Recognizing a tyrosine-rich sheet and its neighboring loop

The site on UPF0298 protein BG262_07670, from Floricoccus, posed a problem of mixed chemistry. Tyrosines lay among charged residues on its strands, while an adjoining loop presented proline, methionine and phenylalanine. A partner had to cover these oily surfaces while satisfying the polar groups between them. All structures and binding outcomes described here were computed, not measured.

Target sequence: MENSLEIQKRRALYIYYNSYKHTRQLRKFGEPVYTSRKLRYVKIYVNEEEVEEVKEKIEALHFVKEVQLSYIPDLEMDFSGNSSVRV

Starting binder, a 90-residue miniprotein: GEINIAGITLFFNGGNLNIIAKKSQKETVKKILRVVLKLLPPGYLPDVAIRKKSKDTVLVTISYNKYAELDKKIKKEVIKVLEKAEKENQ

Backbone model:
Amino acid sequence: MENSLEIQKRRALYIYYNSYKHTRQLRKFGEPVYTSRKLRYVKIYVNEEEVEEVKEKIEALHFVKEVQLSYIPDLEMDFSGNSSVRV
Amino acid sequence: GEINIAGITLFFNGGNLNIIAKKSQKETVKKILRVVLKLLPPGYLPDVAIRKKSKDTVLVTISYNKYAELDKKIKKEVIKVLEKAEKENQ
């Protein structure tokens, strides 16, 4: 059966860390789908509804340097930091 | 593996294309994204993250984890784009 209108609204969080040894603590927020030790980030998916809360909790962890939200790709990629909302 | 062409650094692993580029190379990065989108199955959308890496550089991540087997094909075509861009700027 197709889920006709229920698009799972999940967002990827890219979690940039200072130290690898503590990153397993991130599993309580979601199973990591990818870890780059070279570039020092972990990627997890969270429900869109929870994104802001989870991002704040992760940013509070002492080993976390920064958290970035993923975007749906478009051909107008914004490198300026003045991102427009895509509706 | 790390690839350096036209002043852009690429890392391909596990369906993740990481691009280190100057902010001035936005159009080249957009060409890379177009290539990735063309090679992915219809209806599948990768995700993109952009992080400031230094004053003038960004880290762009294009993730297509479900299709990690496409790394080699995508790599080949992205290299063609970068080599063409490099020659046109000489």

In the starting model, the binder's sheet faced target Tyr14, Tyr16, Tyr34 and Tyr41, and its first helix met the loop around target Met77 and Phe79. Each variant was made from the running best and compared with it.

For the F11A/R51N variant, binding was expected to be weaker than the starting design's. Binder Phe11 had rested against target Lys38 and Leu39, while Arg51, on the fourth strand, had covered target Tyr16 and formed a salt bridge with Glu66. The variant could not be placed reliably, and either truncation might have been responsible.

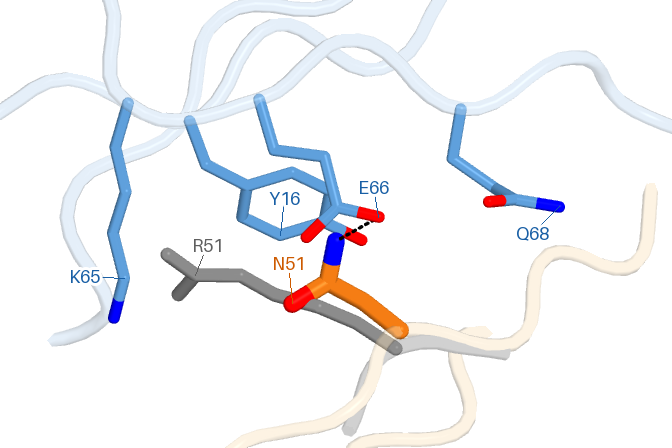
R51N beside target Tyr16, Lys65, Glu66 and Gln68, with the old side chain gray, the new one orange and target residues blue. The close-ups each come from a single predicted structure, whose polar contacts are dashed; a bond that most other predictions lack is treated as absent in the text.

The R51E/L59Q variant was set against the running best, and its predicted binding was far inferior. No dependable complex emerged. Glutamate would have put a negative charge near target Glu66, while glutamine made a polar site of binder Leu59, a fifth-strand residue that had grazed target Tyr16 and Leu39.

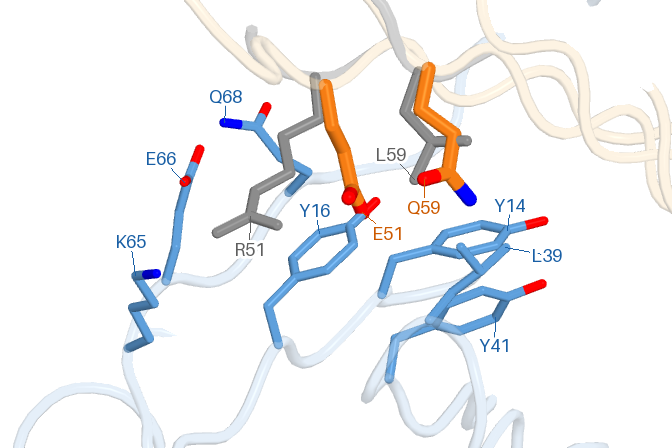
R51E/L59Q laid onto the earlier pose, near target Tyr16, Leu39 and Glu66.

Between the running best and the L59H variant, the better predicted binder was the running best. This single mutation left the binding mode uncertain. Since leucine had made only glancing contact, it may also have mattered for the binder's own packing, which a polar ring could disturb.

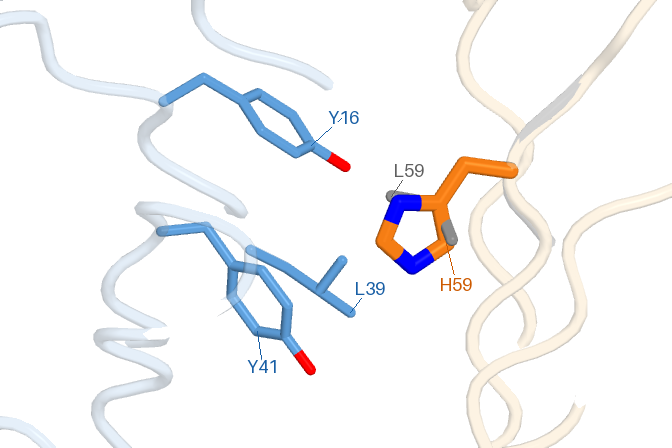
L59H laid onto the earlier pose, near target Tyr16, Leu39 and Tyr41.

N16I/N18F probably impaired binding, according to the model. On the binder's third strand, Asn16 had touched target Tyr34, and Asn18 had met target Leu39 and hydrogen-bonded to Tyr41. Neither hydrophobic replacement could supply such a bond, a possible reason why no convincing arrangement was found.

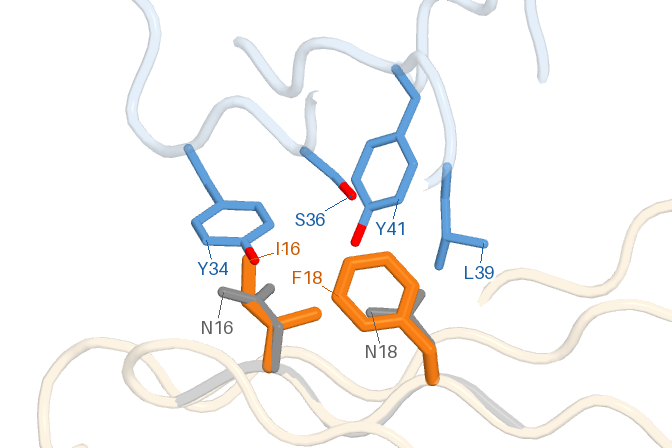
N16I/N18F laid onto the earlier pose, near target Tyr34, Leu39 and Tyr41.

Carrying N65V, the binder was impaired in predicted binding. Its loop residue Asn65 had accepted a hydrogen bond from target Lys43. Valine has no side-chain acceptor, which may explain why the complex became ill defined.

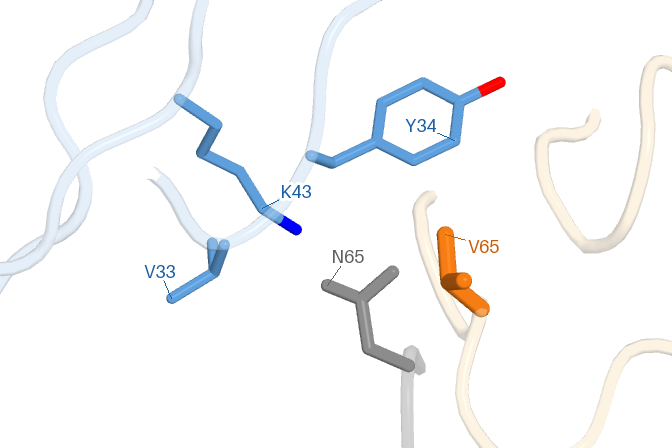
N65V with target Val33, Tyr34 and Lys43.

L33D likely made for a looser binder in the model. Leu33, on the binder's first helix, had nestled against target Pro73 and Met77. The variant had no trustworthy placement, consistent with the cost of stripping water from a carboxylate to bury it among nonpolar groups.

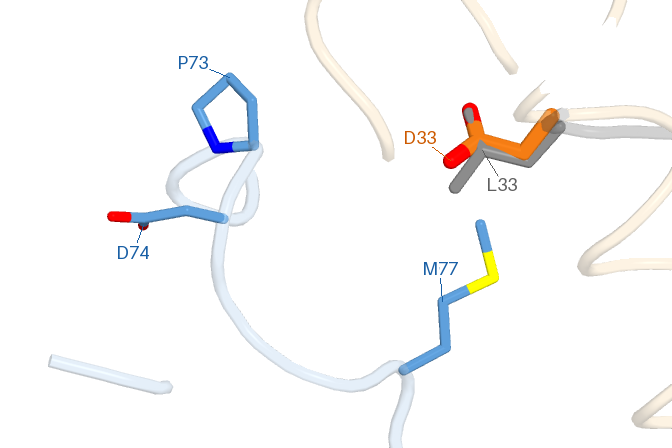
L33D with target Pro73, Asp74 and Met77.

For the F11V variant, binding was expected to be stronger than the running best's. Valine kept phenylalanine's contact with target Lys38 but, in this model, not that with Leu39. Binder Glu2 now reached target Lys38, and binder Lys26 bonded to the backbone of target Glu76. A compact, branched residue may have suited the second strand while leaving its neighbors room. F11V was carried forward.

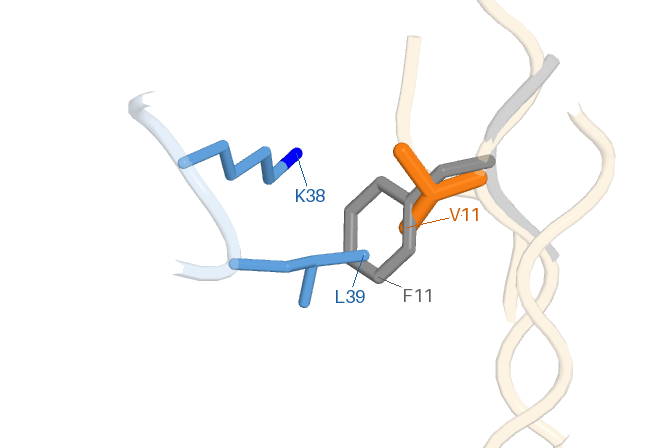
F11V with target Lys38 and Leu39.

Set against the new running best, the R51H/V78A variant was predicted to be far inferior, and its position on the target was unresolved. Histidine replaced the arginine paired with target Glu66. Binder Val78, on the second helix, had no persistent target contact, so any effect of shortening it was presumably indirect.

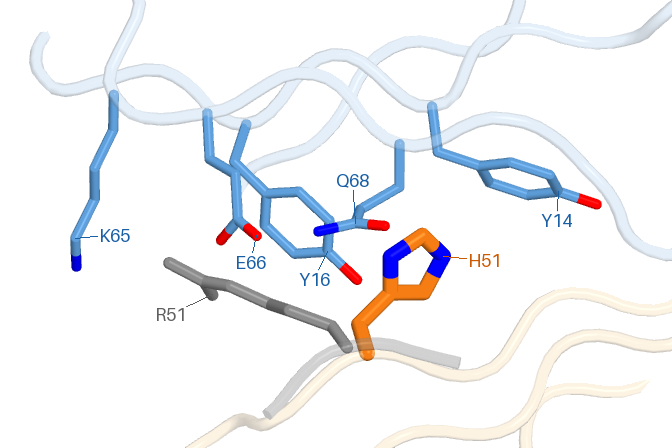
R51H with target Tyr16, Lys65 and Glu66.

Between the running best and the N13D/G14K variant, the better predicted binder was the variant. Binder Asp13 preserved asparagine's hydrogen bond to target Tyr34 and also lay against that residue, as did Lys14, where the loop glycine had made no lasting contact. Fuller enclosure of the tyrosine plausibly outweighed the loss of binder Lys26's bond to the target Glu76 backbone. Both mutations were kept, their separate contributions unknown.

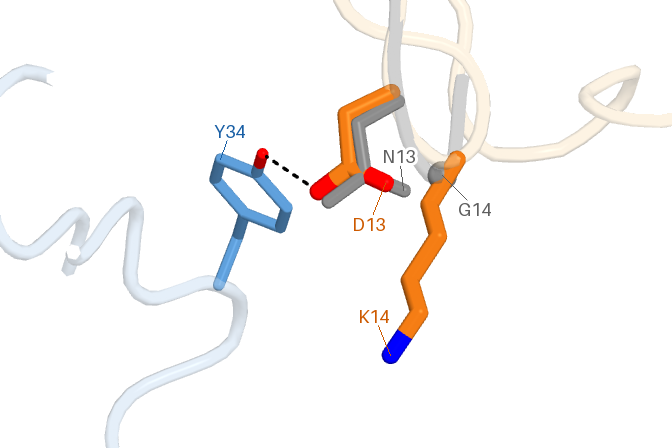
N13D/G14K with target Tyr34.

R51H alone probably improved binding, according to the model, and was retained. Histidine still touched target Tyr16 and Glu66, exchanging the salt bridge for a hydrogen bond and removing a positive charge from beside target Lys65. Binder Asp47, Leu59 and Thr61 gained contacts with target Ala12, Leu39 and Tyr41, respectively, suggesting more closely seated sheets. The result cast suspicion on V78A in the earlier pair, although the background had since changed.

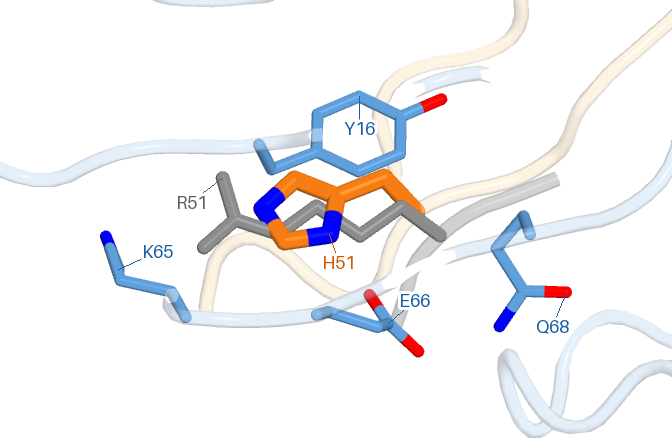
R51H with target Tyr16, Lys65, Glu66 and Gln68.

Carrying K30E/P42K, the binder was improved in predicted binding, and both mutations were kept. The contacts did not explain this. On the binder's first helix, Lys30's salt bridge to target Glu76 gave way to an apposition of like charges, and binder Val48 lost touch with target Pro73. Neither proline nor lysine at loop position 42 engaged the target consistently.

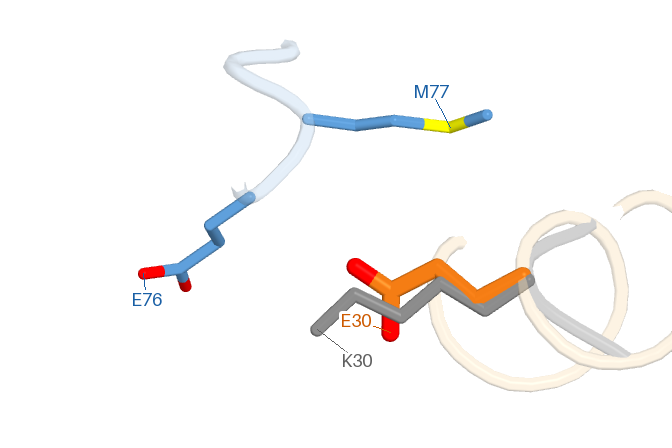
K30E with target Glu76 and Met77.

D13E likely made for a looser binder in the model. The longer side chain hydrogen-bonded to target Ser36 and the backbone of Arg37 and Lys38, but gave up the bond to Tyr34. Binder Lys14 also left that tyrosine, and binder Asn18 lost its packing against target Tyr41. The new bonds apparently did not repay the loosened hold on these rings.

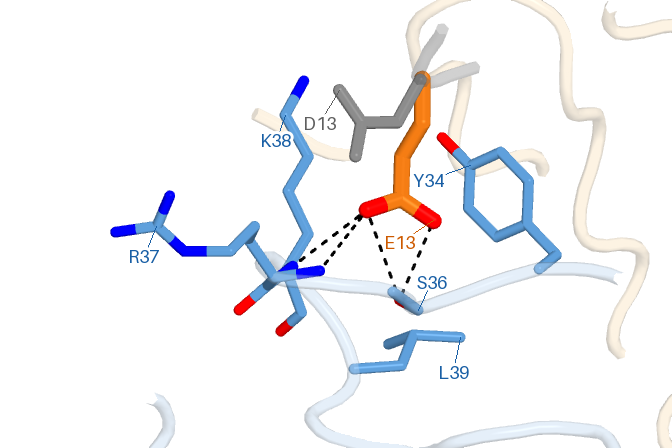
D13E with target Tyr34, Ser36, Arg37 and Lys38, the old binder laid onto the new pose.

For the L33F/N65Y variant, binding was expected to be weaker than the running best's. Phenylalanine merely preserved leucine's contact with target Met77, while tyrosine surrendered the hydrogen bond to target Lys43 and only brushed Tyr45. Binder Ser63 switched its bond from target Tyr14 to Lys43, and binder Asp47 lost packing against target Ala12 and Lys43. The disturbed polar network echoed N65V, though L33F may have contributed.

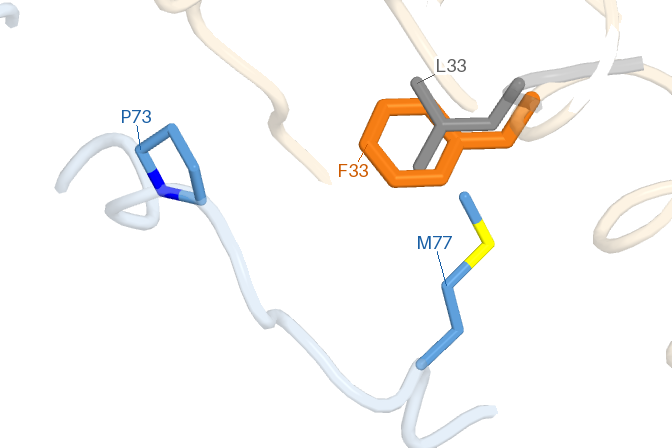
L33F with target Pro73 and Met77.

When the V48A/L59I variant was set against the running best, its predicted binding was inferior. Binder Ala48 kept the main-chain pairing with target Tyr71 and touched both it and Pro73, but lost a backbone bond to Ser70. Isoleucine scarcely reached target Leu39, which leucine had contacted well. Gains elsewhere, including at target Ile72 and Leu75, apparently did not offset these losses and others by binder Lys14 and Asp47.

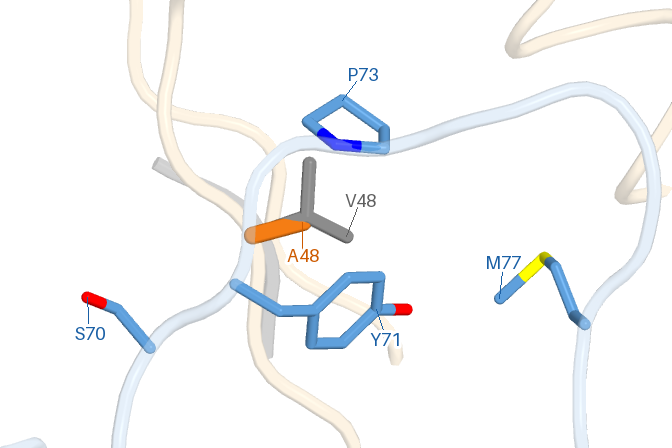
V48A with target Ser70, Tyr71, Pro73 and Met77.

Between the running best and the L59E/T61S variant, the better predicted binder was the running best, by a wide margin. No credible complex was obtained. Glutamate would have brought charge against target Leu39, while serine lacked the methyl group of binder Thr61, which had lain against target Tyr14 and Tyr41.

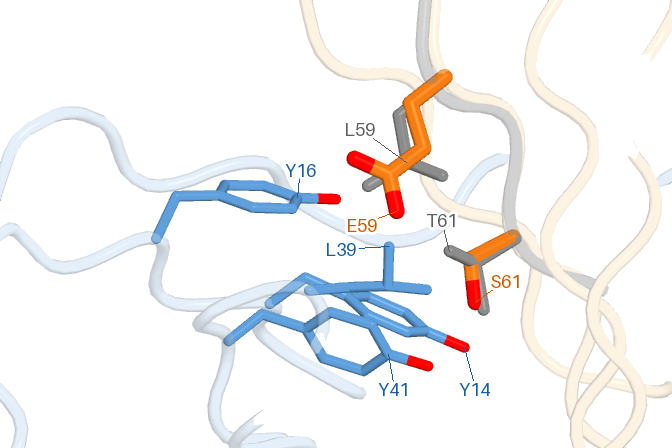
L59E/T61S laid onto the earlier pose, near target Tyr14, Leu39 and Tyr41.

K26I/A49F probably impaired binding severely, according to the model, which could not settle on a placement. Binder Lys26 had formed a salt bridge with target Glu76, bonded to the Met77 backbone and leaned on Phe79. Isoleucine could make neither polar interaction, and phenylalanine may have crowded target Tyr14, where binder Ala49 had fitted.

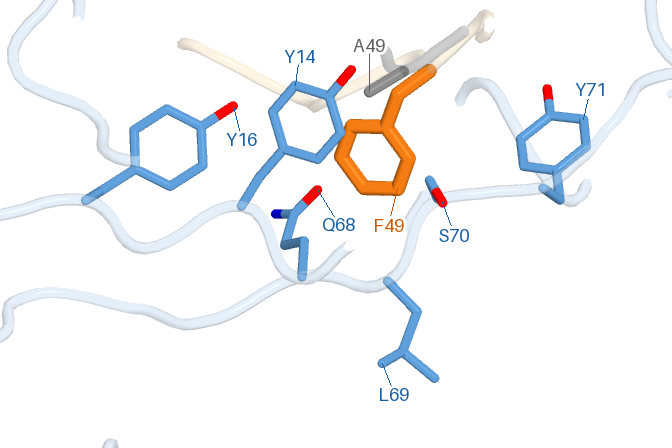
A49F with target Tyr14, Tyr16 and Gln68 through Tyr71.

The best design overall combined F11V, N13D, G14K, K30E, P42K and R51H. It had a confidently modelled interface and was predicted to bind far better than the starting design.

Final sequence: GEINIAGITLVFDKGNLNIIAKKSQKETVEKILRVVLKLLPKGYLPDVAIHKKSKDTVLVTISYNKYAELDKKIKKEVIKVLEKAEKENQ

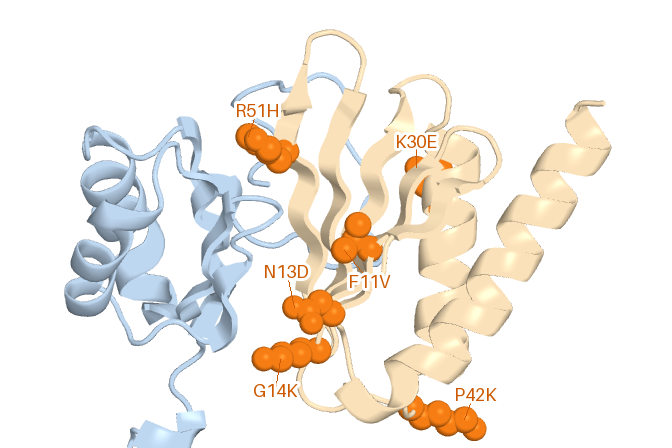
The final complex, with the target pale blue, the binder pale orange and side chains that differ from the start as orange spheres.

The predictions favored a binder whose fourth strand paired with target Tyr71 through Val48, with Asp47 and Asn65 serving as polar partners for target Lys43. Across the sheet, the preferred design offered compact valine at 11, aspartate and lysine at 13 and 14 around target Tyr34, asparagine at 18 for target Tyr41, histidine at 51 for target Tyr16 and Glu66, and leucine at 59 for target Leu39. Binder Ala49 and Thr61 lay against target Tyr14. The target's Met77 and Phe79 were covered by hydrophobic binder residues Val29, Leu33, Ile50, Val58 and Val60, with Lys26 supplying polar anchors.

The predictions disfavored a carboxylate at binder position 33, a longer acid at 13, loss of the amide at 65 and every tested replacement of Leu59. Added bulk at 18, 33 and 49 also accompanied weaker predicted binding, though only in paired mutations that left its own role uncertain.